Student: The target is a cupin from Streptomycetaceae: MHVKTATGDELIRKNGCDIRQLYPWDGVVTPPWNSTLCSIRPTESSTPHGHDTDETFIFVSGRGRARVADEERDVVPGDVIYIPHGTDHIVTNVSADEPLTFVSIYWLQPAQ

The starting design is an 89-residue minibinder: SERRRRAFKAVLRYVLRELAKAKGETLTDEELEDAVDAVYDAFAEAMEGVEGISEEEYYNRAEAFAKERLSQYFDPDDVARALDLYGPV

This is the structural model for those sequences.
Amino acid sequence: MHVKTATGDELIRKNGCDIRQLYPWDGVVTPPWNSTLCSIRPTESSTPHGHDTDETFIFVSGRGRARVADEERDVVPGDVIYIPHGTDHIVTNVSADEPLTFVSIYWLQPAQ
Amino acid sequence: SERRRRAFKAVLRYVLRELAKAKGETLTDEELEDAVDAVYDAFAEAMEGVEGISEEEYYNRAEAFAKERLSQYFDPDDVARALDLYGPV
């Protein structure tokens, strides 16, 4: 059994988020996709940007608001959003006192 | 801090593995850690005396340093892509 514990401290601060890389898992497994655990501090937002990866966010705890291209909505735990490659997006933590936490899973399009 | 050092070394290890794969090469664990330590030590020296910056600014500078330094030895597009793939959000 391989376990990456919550006390593992490879957390970075990037794009307005506290980020822990989950996959690739060094010394364990490199799947054909990548994954991070992301947290946004109370009242903060991710930096607006798009990437050449397709992404999906799975919301775990807290509450927020997501904008993907020109569409916006509230997000709560259990919600899943899909962000096509090259699409600008922003996630905002609307809580004054709790982190907004989500898992990101992202991958590159197969070469043609 | 020790936490920041470990976190940035994890980024460098990921990026250097991706860059080696792009060149069709495999680094031994020793070669990888030596390269990671060399880049980190240079960054730590460049940051000597820097105070009062936010955690986000620290990692922004760390990423910019790695991008510039690794682009001297690897294709800059490959370097930028590898850095972006570590926690893109």

How does it sit?

Tutor: All structures and outcomes here are computed predictions, untested by experiment. The binder's helix 1 lies along target D9, E10, I12, P24 and D26, while helix 3 meets target I12, R13 and K14. Helix 4 and the C-terminal loop make backbone hydrogen bonds to the target, and binder V89 nestles among target C17, I19 and F102.

Student: Taking that as the baseline, what does R3E do? Binder R3, in helix 1, rests against target D9.

Tutor: The modelled interface is about as good as before. E3 only grazes D9, and tolerance of the reversed charge suggests this contact matters little. The baseline stays.

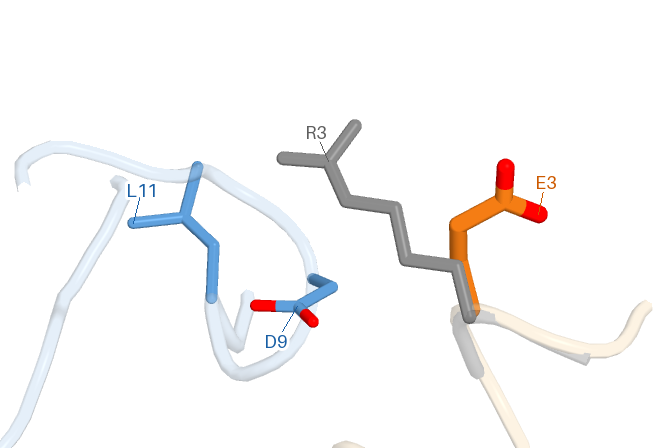
R3E near target D9 and L11, with the old side chain gray, the new one orange and target residues blue. Here and below, any dashes link polar atoms that lie close in one sampled model; some don't hold up in repeat predictions, and the text doesn't count them.

Student: And R13E/L85F/Y86F? Binder R13 brushes target D26, L85's backbone hydrogen-bonds to target Y106, and Y86 lies against target I12 and Q21.

Tutor: This mutant underperforms in silico. It cannot be placed reliably on the target, and no single substitution can take the blame.

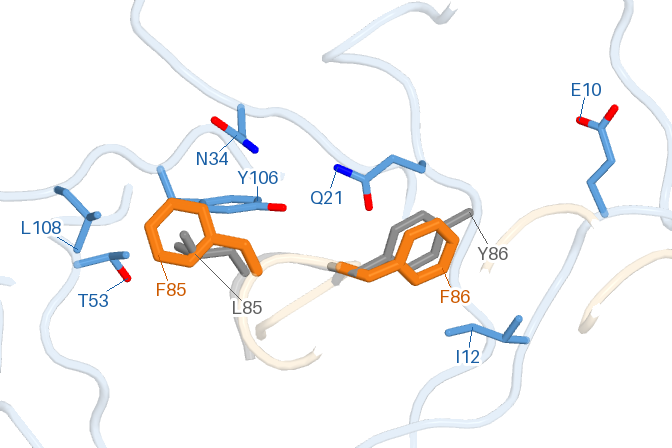
L85F/Y86F near target I12, Q21 and Y106.

Student: What about A7L, where helix 1 meets target E10?

Tutor: The modelled interface deteriorates, leaving the binder's position uncertain. Leucine probably needs more room than this alanine site offers.

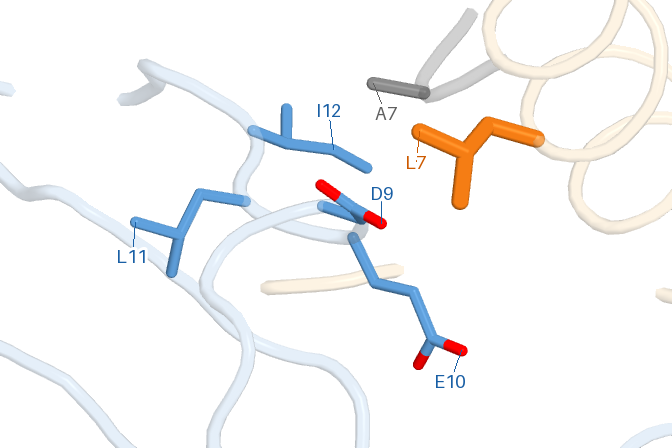
A7L beside target D9, E10, L11 and I12.

Student: T26S changes a binder loop residue with no lasting target contact. Does it matter?

Tutor: The prediction hardly moves. Serine makes no lasting contact either, so the lost methyl group seems unimportant. T26 stays.

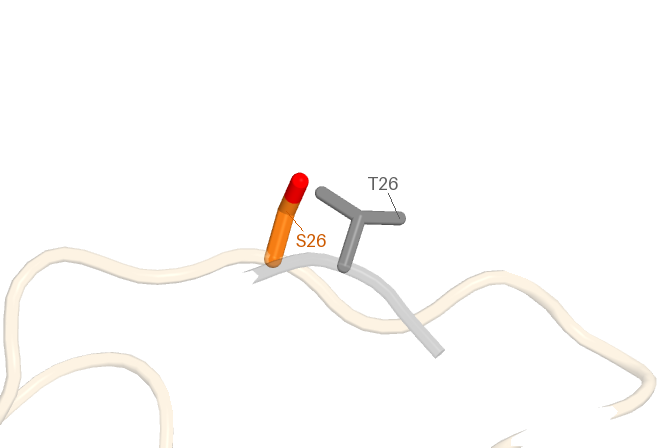
T26S, with no target residue near enough to draw.

Student: What of Y86T? Besides touching target I12 and Q21, this loop tyrosine hydrogen-bonds through its backbone to target K14.

Tutor: It comes out behind in the prediction, with no dependable placement. A short, branched threonine presumably cannot cover the surface that the aromatic ring does.

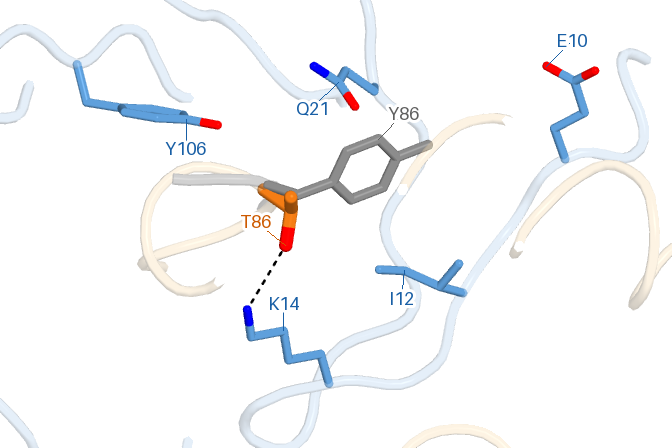
Y86T near target I12, K14 and Q21.

Student: And L85N, at the helix 4 residue whose backbone bonds to target Y106?

Tutor: The modelled interaction gets weaker, and no clear arrangement emerges. Asparagine has the same backbone groups, so the likely cost is trading a nonpolar side chain for a polar one less suited to helices.

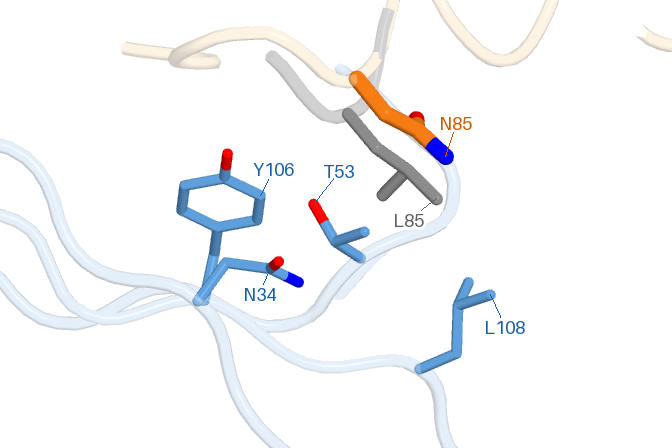
L85N near target N34, T53, Y106 and L108.

Student: Next door, binder D84 hydrogen-bonds to target H51. How does D84E fare?

Tutor: It is roughly level in silico and is not kept. The longer glutamate only skims target K14 and H51, suggesting that the hydrogen bond is dispensable.

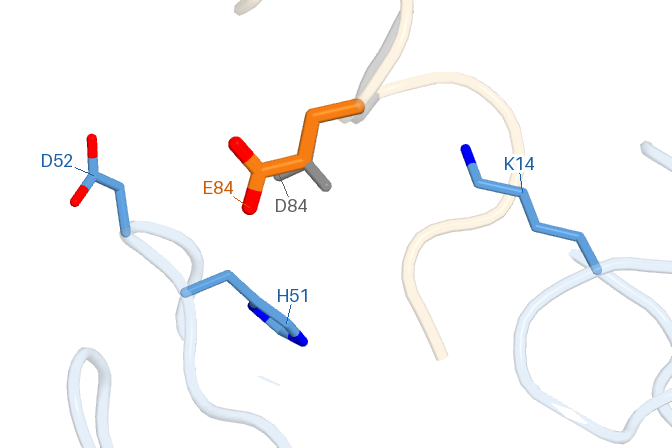
D84E near target K14, H51 and D52.

Student: Binder E63, in helix 3, forms a salt bridge with target K14. What happens with E63K?

Tutor: The modelled interface deteriorates sharply, and the binder has no reliable placement. Putting a positive charge opposite K14 probably turns attraction into repulsion.

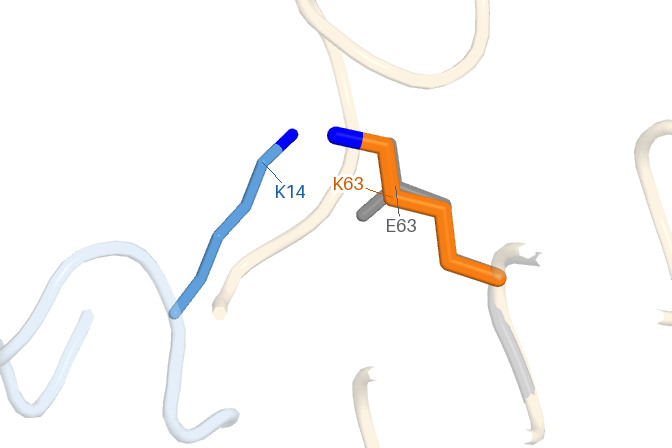
E63K laid onto the earlier design's pose, beside target K14.

Student: What about L85F alone, back at the contact with target Y106?

Tutor: It roughly ties the baseline in the prediction, so L85 stays. Phenylalanine keeps the backbone bond and leans on target N34, T53, Y106 and L108. Other contacts shift, with binder E63 losing its salt bridge and G87 its bond to target Q21, so gains and losses may cancel.

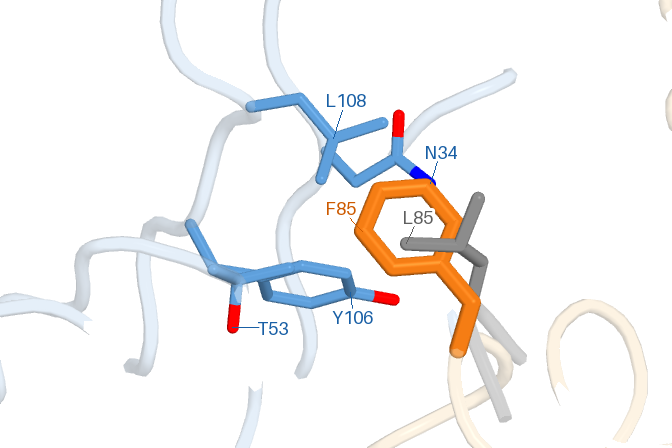
L85F among target N34, T53, Y106 and L108.

Student: Binder R17, in helix 1, makes a salt bridge with target D26. What does R17Y do?

Tutor: The mutant underperforms in silico. Its placement is too uncertain for contacts to explain why.

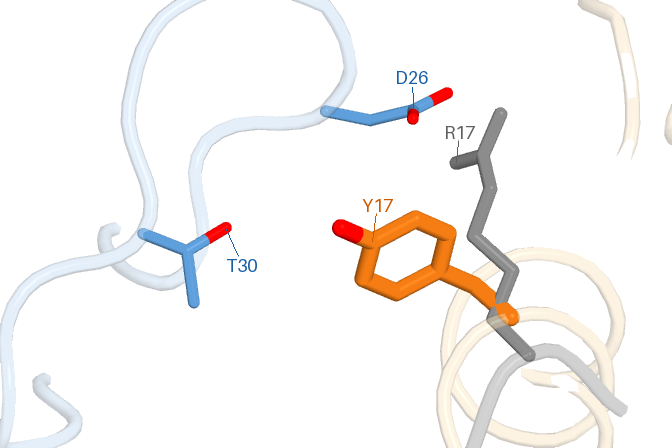
R17Y near target D26 and T30.

Student: And R17V, replacing that same partner of D26?

Tutor: The modelled interaction is essentially unchanged, although valine makes no persistent target contact. The bridge thus seems optional, and tyrosine's trouble may have been its bulky ring. R17 stays.

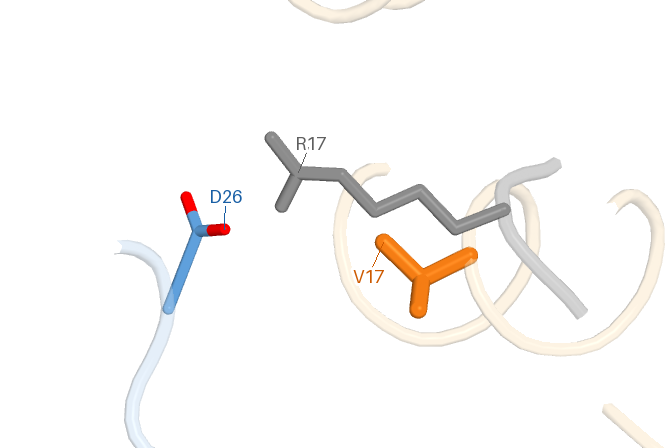
R17V near target D26.

Student: Binder A10, also in helix 1, sits against target E10. How does A10L compare?

Tutor: It makes little difference in the prediction and is not adopted. Leucine still touches E10, so the extra bulk appears tolerated but unhelpful.

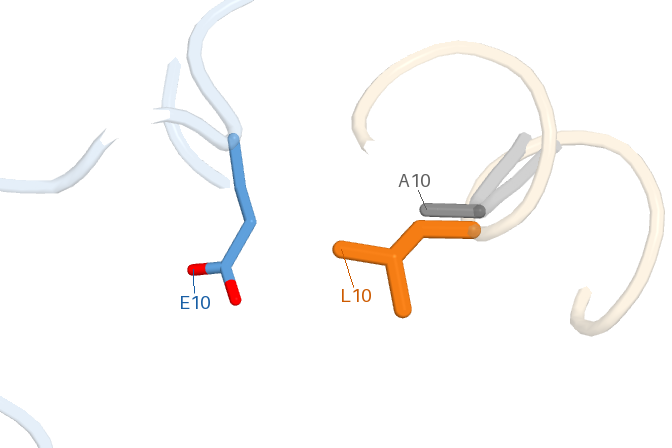
A10L beside target E10.

Student: And A10N, at the same contact?

Tutor: The modelled interface improves, making this the new baseline. Asparagine only brushes target E10, while binder R6 gains contact with target D9. A polar residue may suit this acidic stretch, though the contacts do not clearly explain the gain.

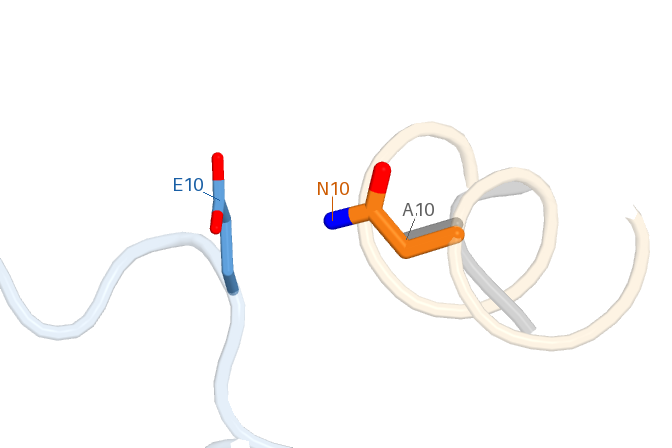
A10N beside target E10.

Student: On that baseline, what does P88Q do? This proline, in the C-terminal loop, lies against target H51 and Y106.

Tutor: It comes out ahead in the prediction and is carried forward. Glutamine keeps both contacts and hydrogen-bonds to target T53 and, through its backbone, T36. Binder V89 trades target F102 for C38, L85 gains a backbone bond to target N34, and V11 loses target I12. A freer backbone and a polar amide probably let the loop reach more hydrogen-bonding partners.

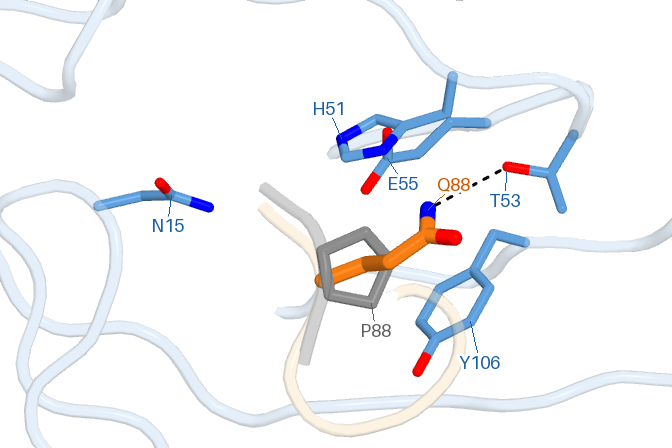
P88Q among target H51, T53, E55 and Y106.

Student: Binder V89 now touches target C17, I19 and C38, with backbone bonds to H49, H51 and H89. What about V89R?

Tutor: The modelled interaction gets weaker. Arginine reaches target S46 and F102 and hydrogen-bonds to T47 and H89, but loses I19 and the H49 bond. A long, charged side chain may be costly to bury in this partly nonpolar pocket.

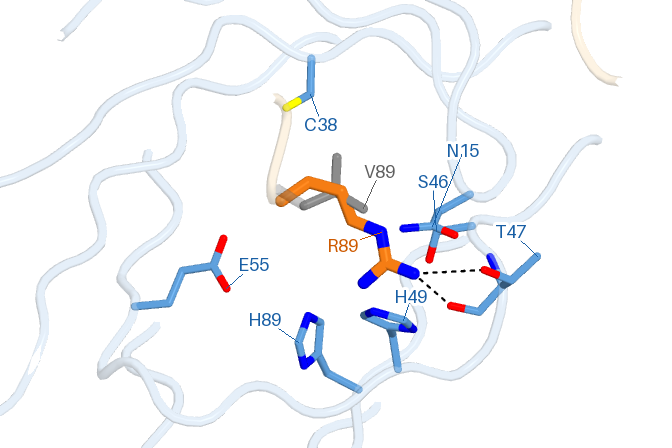
V89R among target C38, S46, T47, H49 and H89.

Student: What of R3E/F8Y/A62F? Binder R3 touches target D9, while F8 in helix 1 and A62 in helix 3 have no consistent target contact.

Tutor: This mutant outperforms the baseline in silico and replaces it. E3 still touches D9, Y8 meets target I12, and F62 has no lasting target contact. Binder E56 gains hydrogen bonds to the backbone of target N15 and G16, and Y59 shifts from target R13 to K14. The helices may be better seated, but no single substitution can be credited; R3E alone was neutral in the starting design.

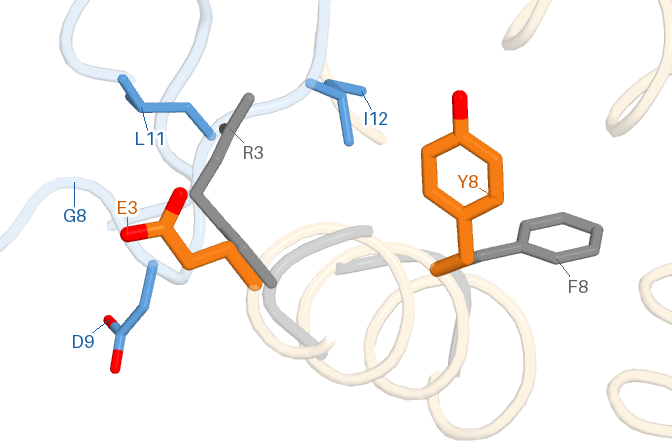
R3E/F8Y near target G8, D9, L11 and I12.

Student: And V89W, where valine still sits among target C17, I19 and C38?

Tutor: It comes out behind in the prediction. Tryptophan keeps those contacts and adds others, including target F57, V91 and F102. The contacts alone do not explain the result, though the large ring may crowd the pocket.

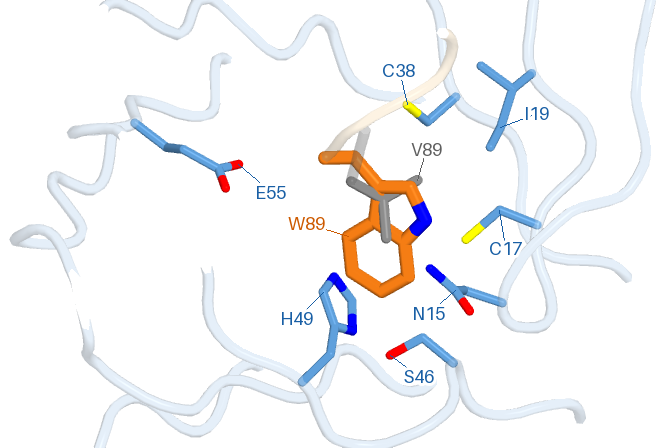
V89W among target C17, I19, C38, S46 and H49.

Student: Which design is best overall?

Tutor: The one carrying R3E/F8Y/A10N/A62F/P88Q, which far outperforms the starting design in silico and has a confidently predicted interface: SEERRRAYKNVLRYVLRELAKAKGETLTDEELEDAVDAVYDAFAEAMEGVEGISEEEYYNRFEAFAKERLSQYFDPDDVARALDLYGQV

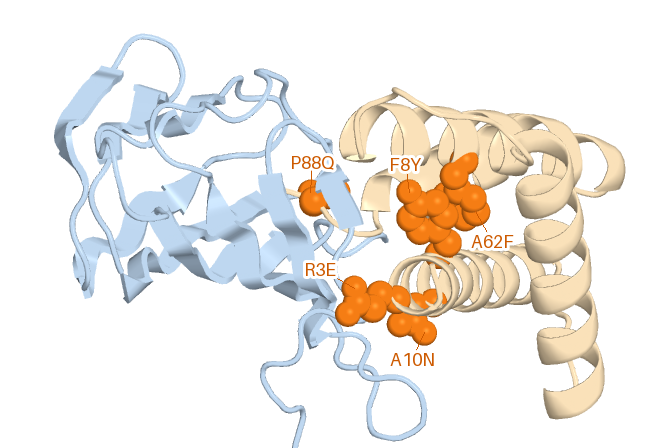
The final complex, with the target pale blue, the binder pale orange and side chains that differ from the start as orange spheres.

Student: So what does this target want from a binder?

Tutor: The predictions favor a C-terminal segment rich in backbone hydrogen bonds, with leucine or phenylalanine at 85, tyrosine at 86 against target I12 and Q21, glutamine at 88 reaching target T53, and compact valine at 89. Along helix 1, they favor small alanine at 7 and asparagine at 10 beside target E10, with E3, Y8 and helix 3's F62 supported only as a set. Glutamate suits position 63, opposite target K14.

Above all, they argue against lysine at 63. They also disfavor leucine at 7, tyrosine at 17, asparagine at 85, threonine at 86, and large side chains at 89, even ones that touch more of the target.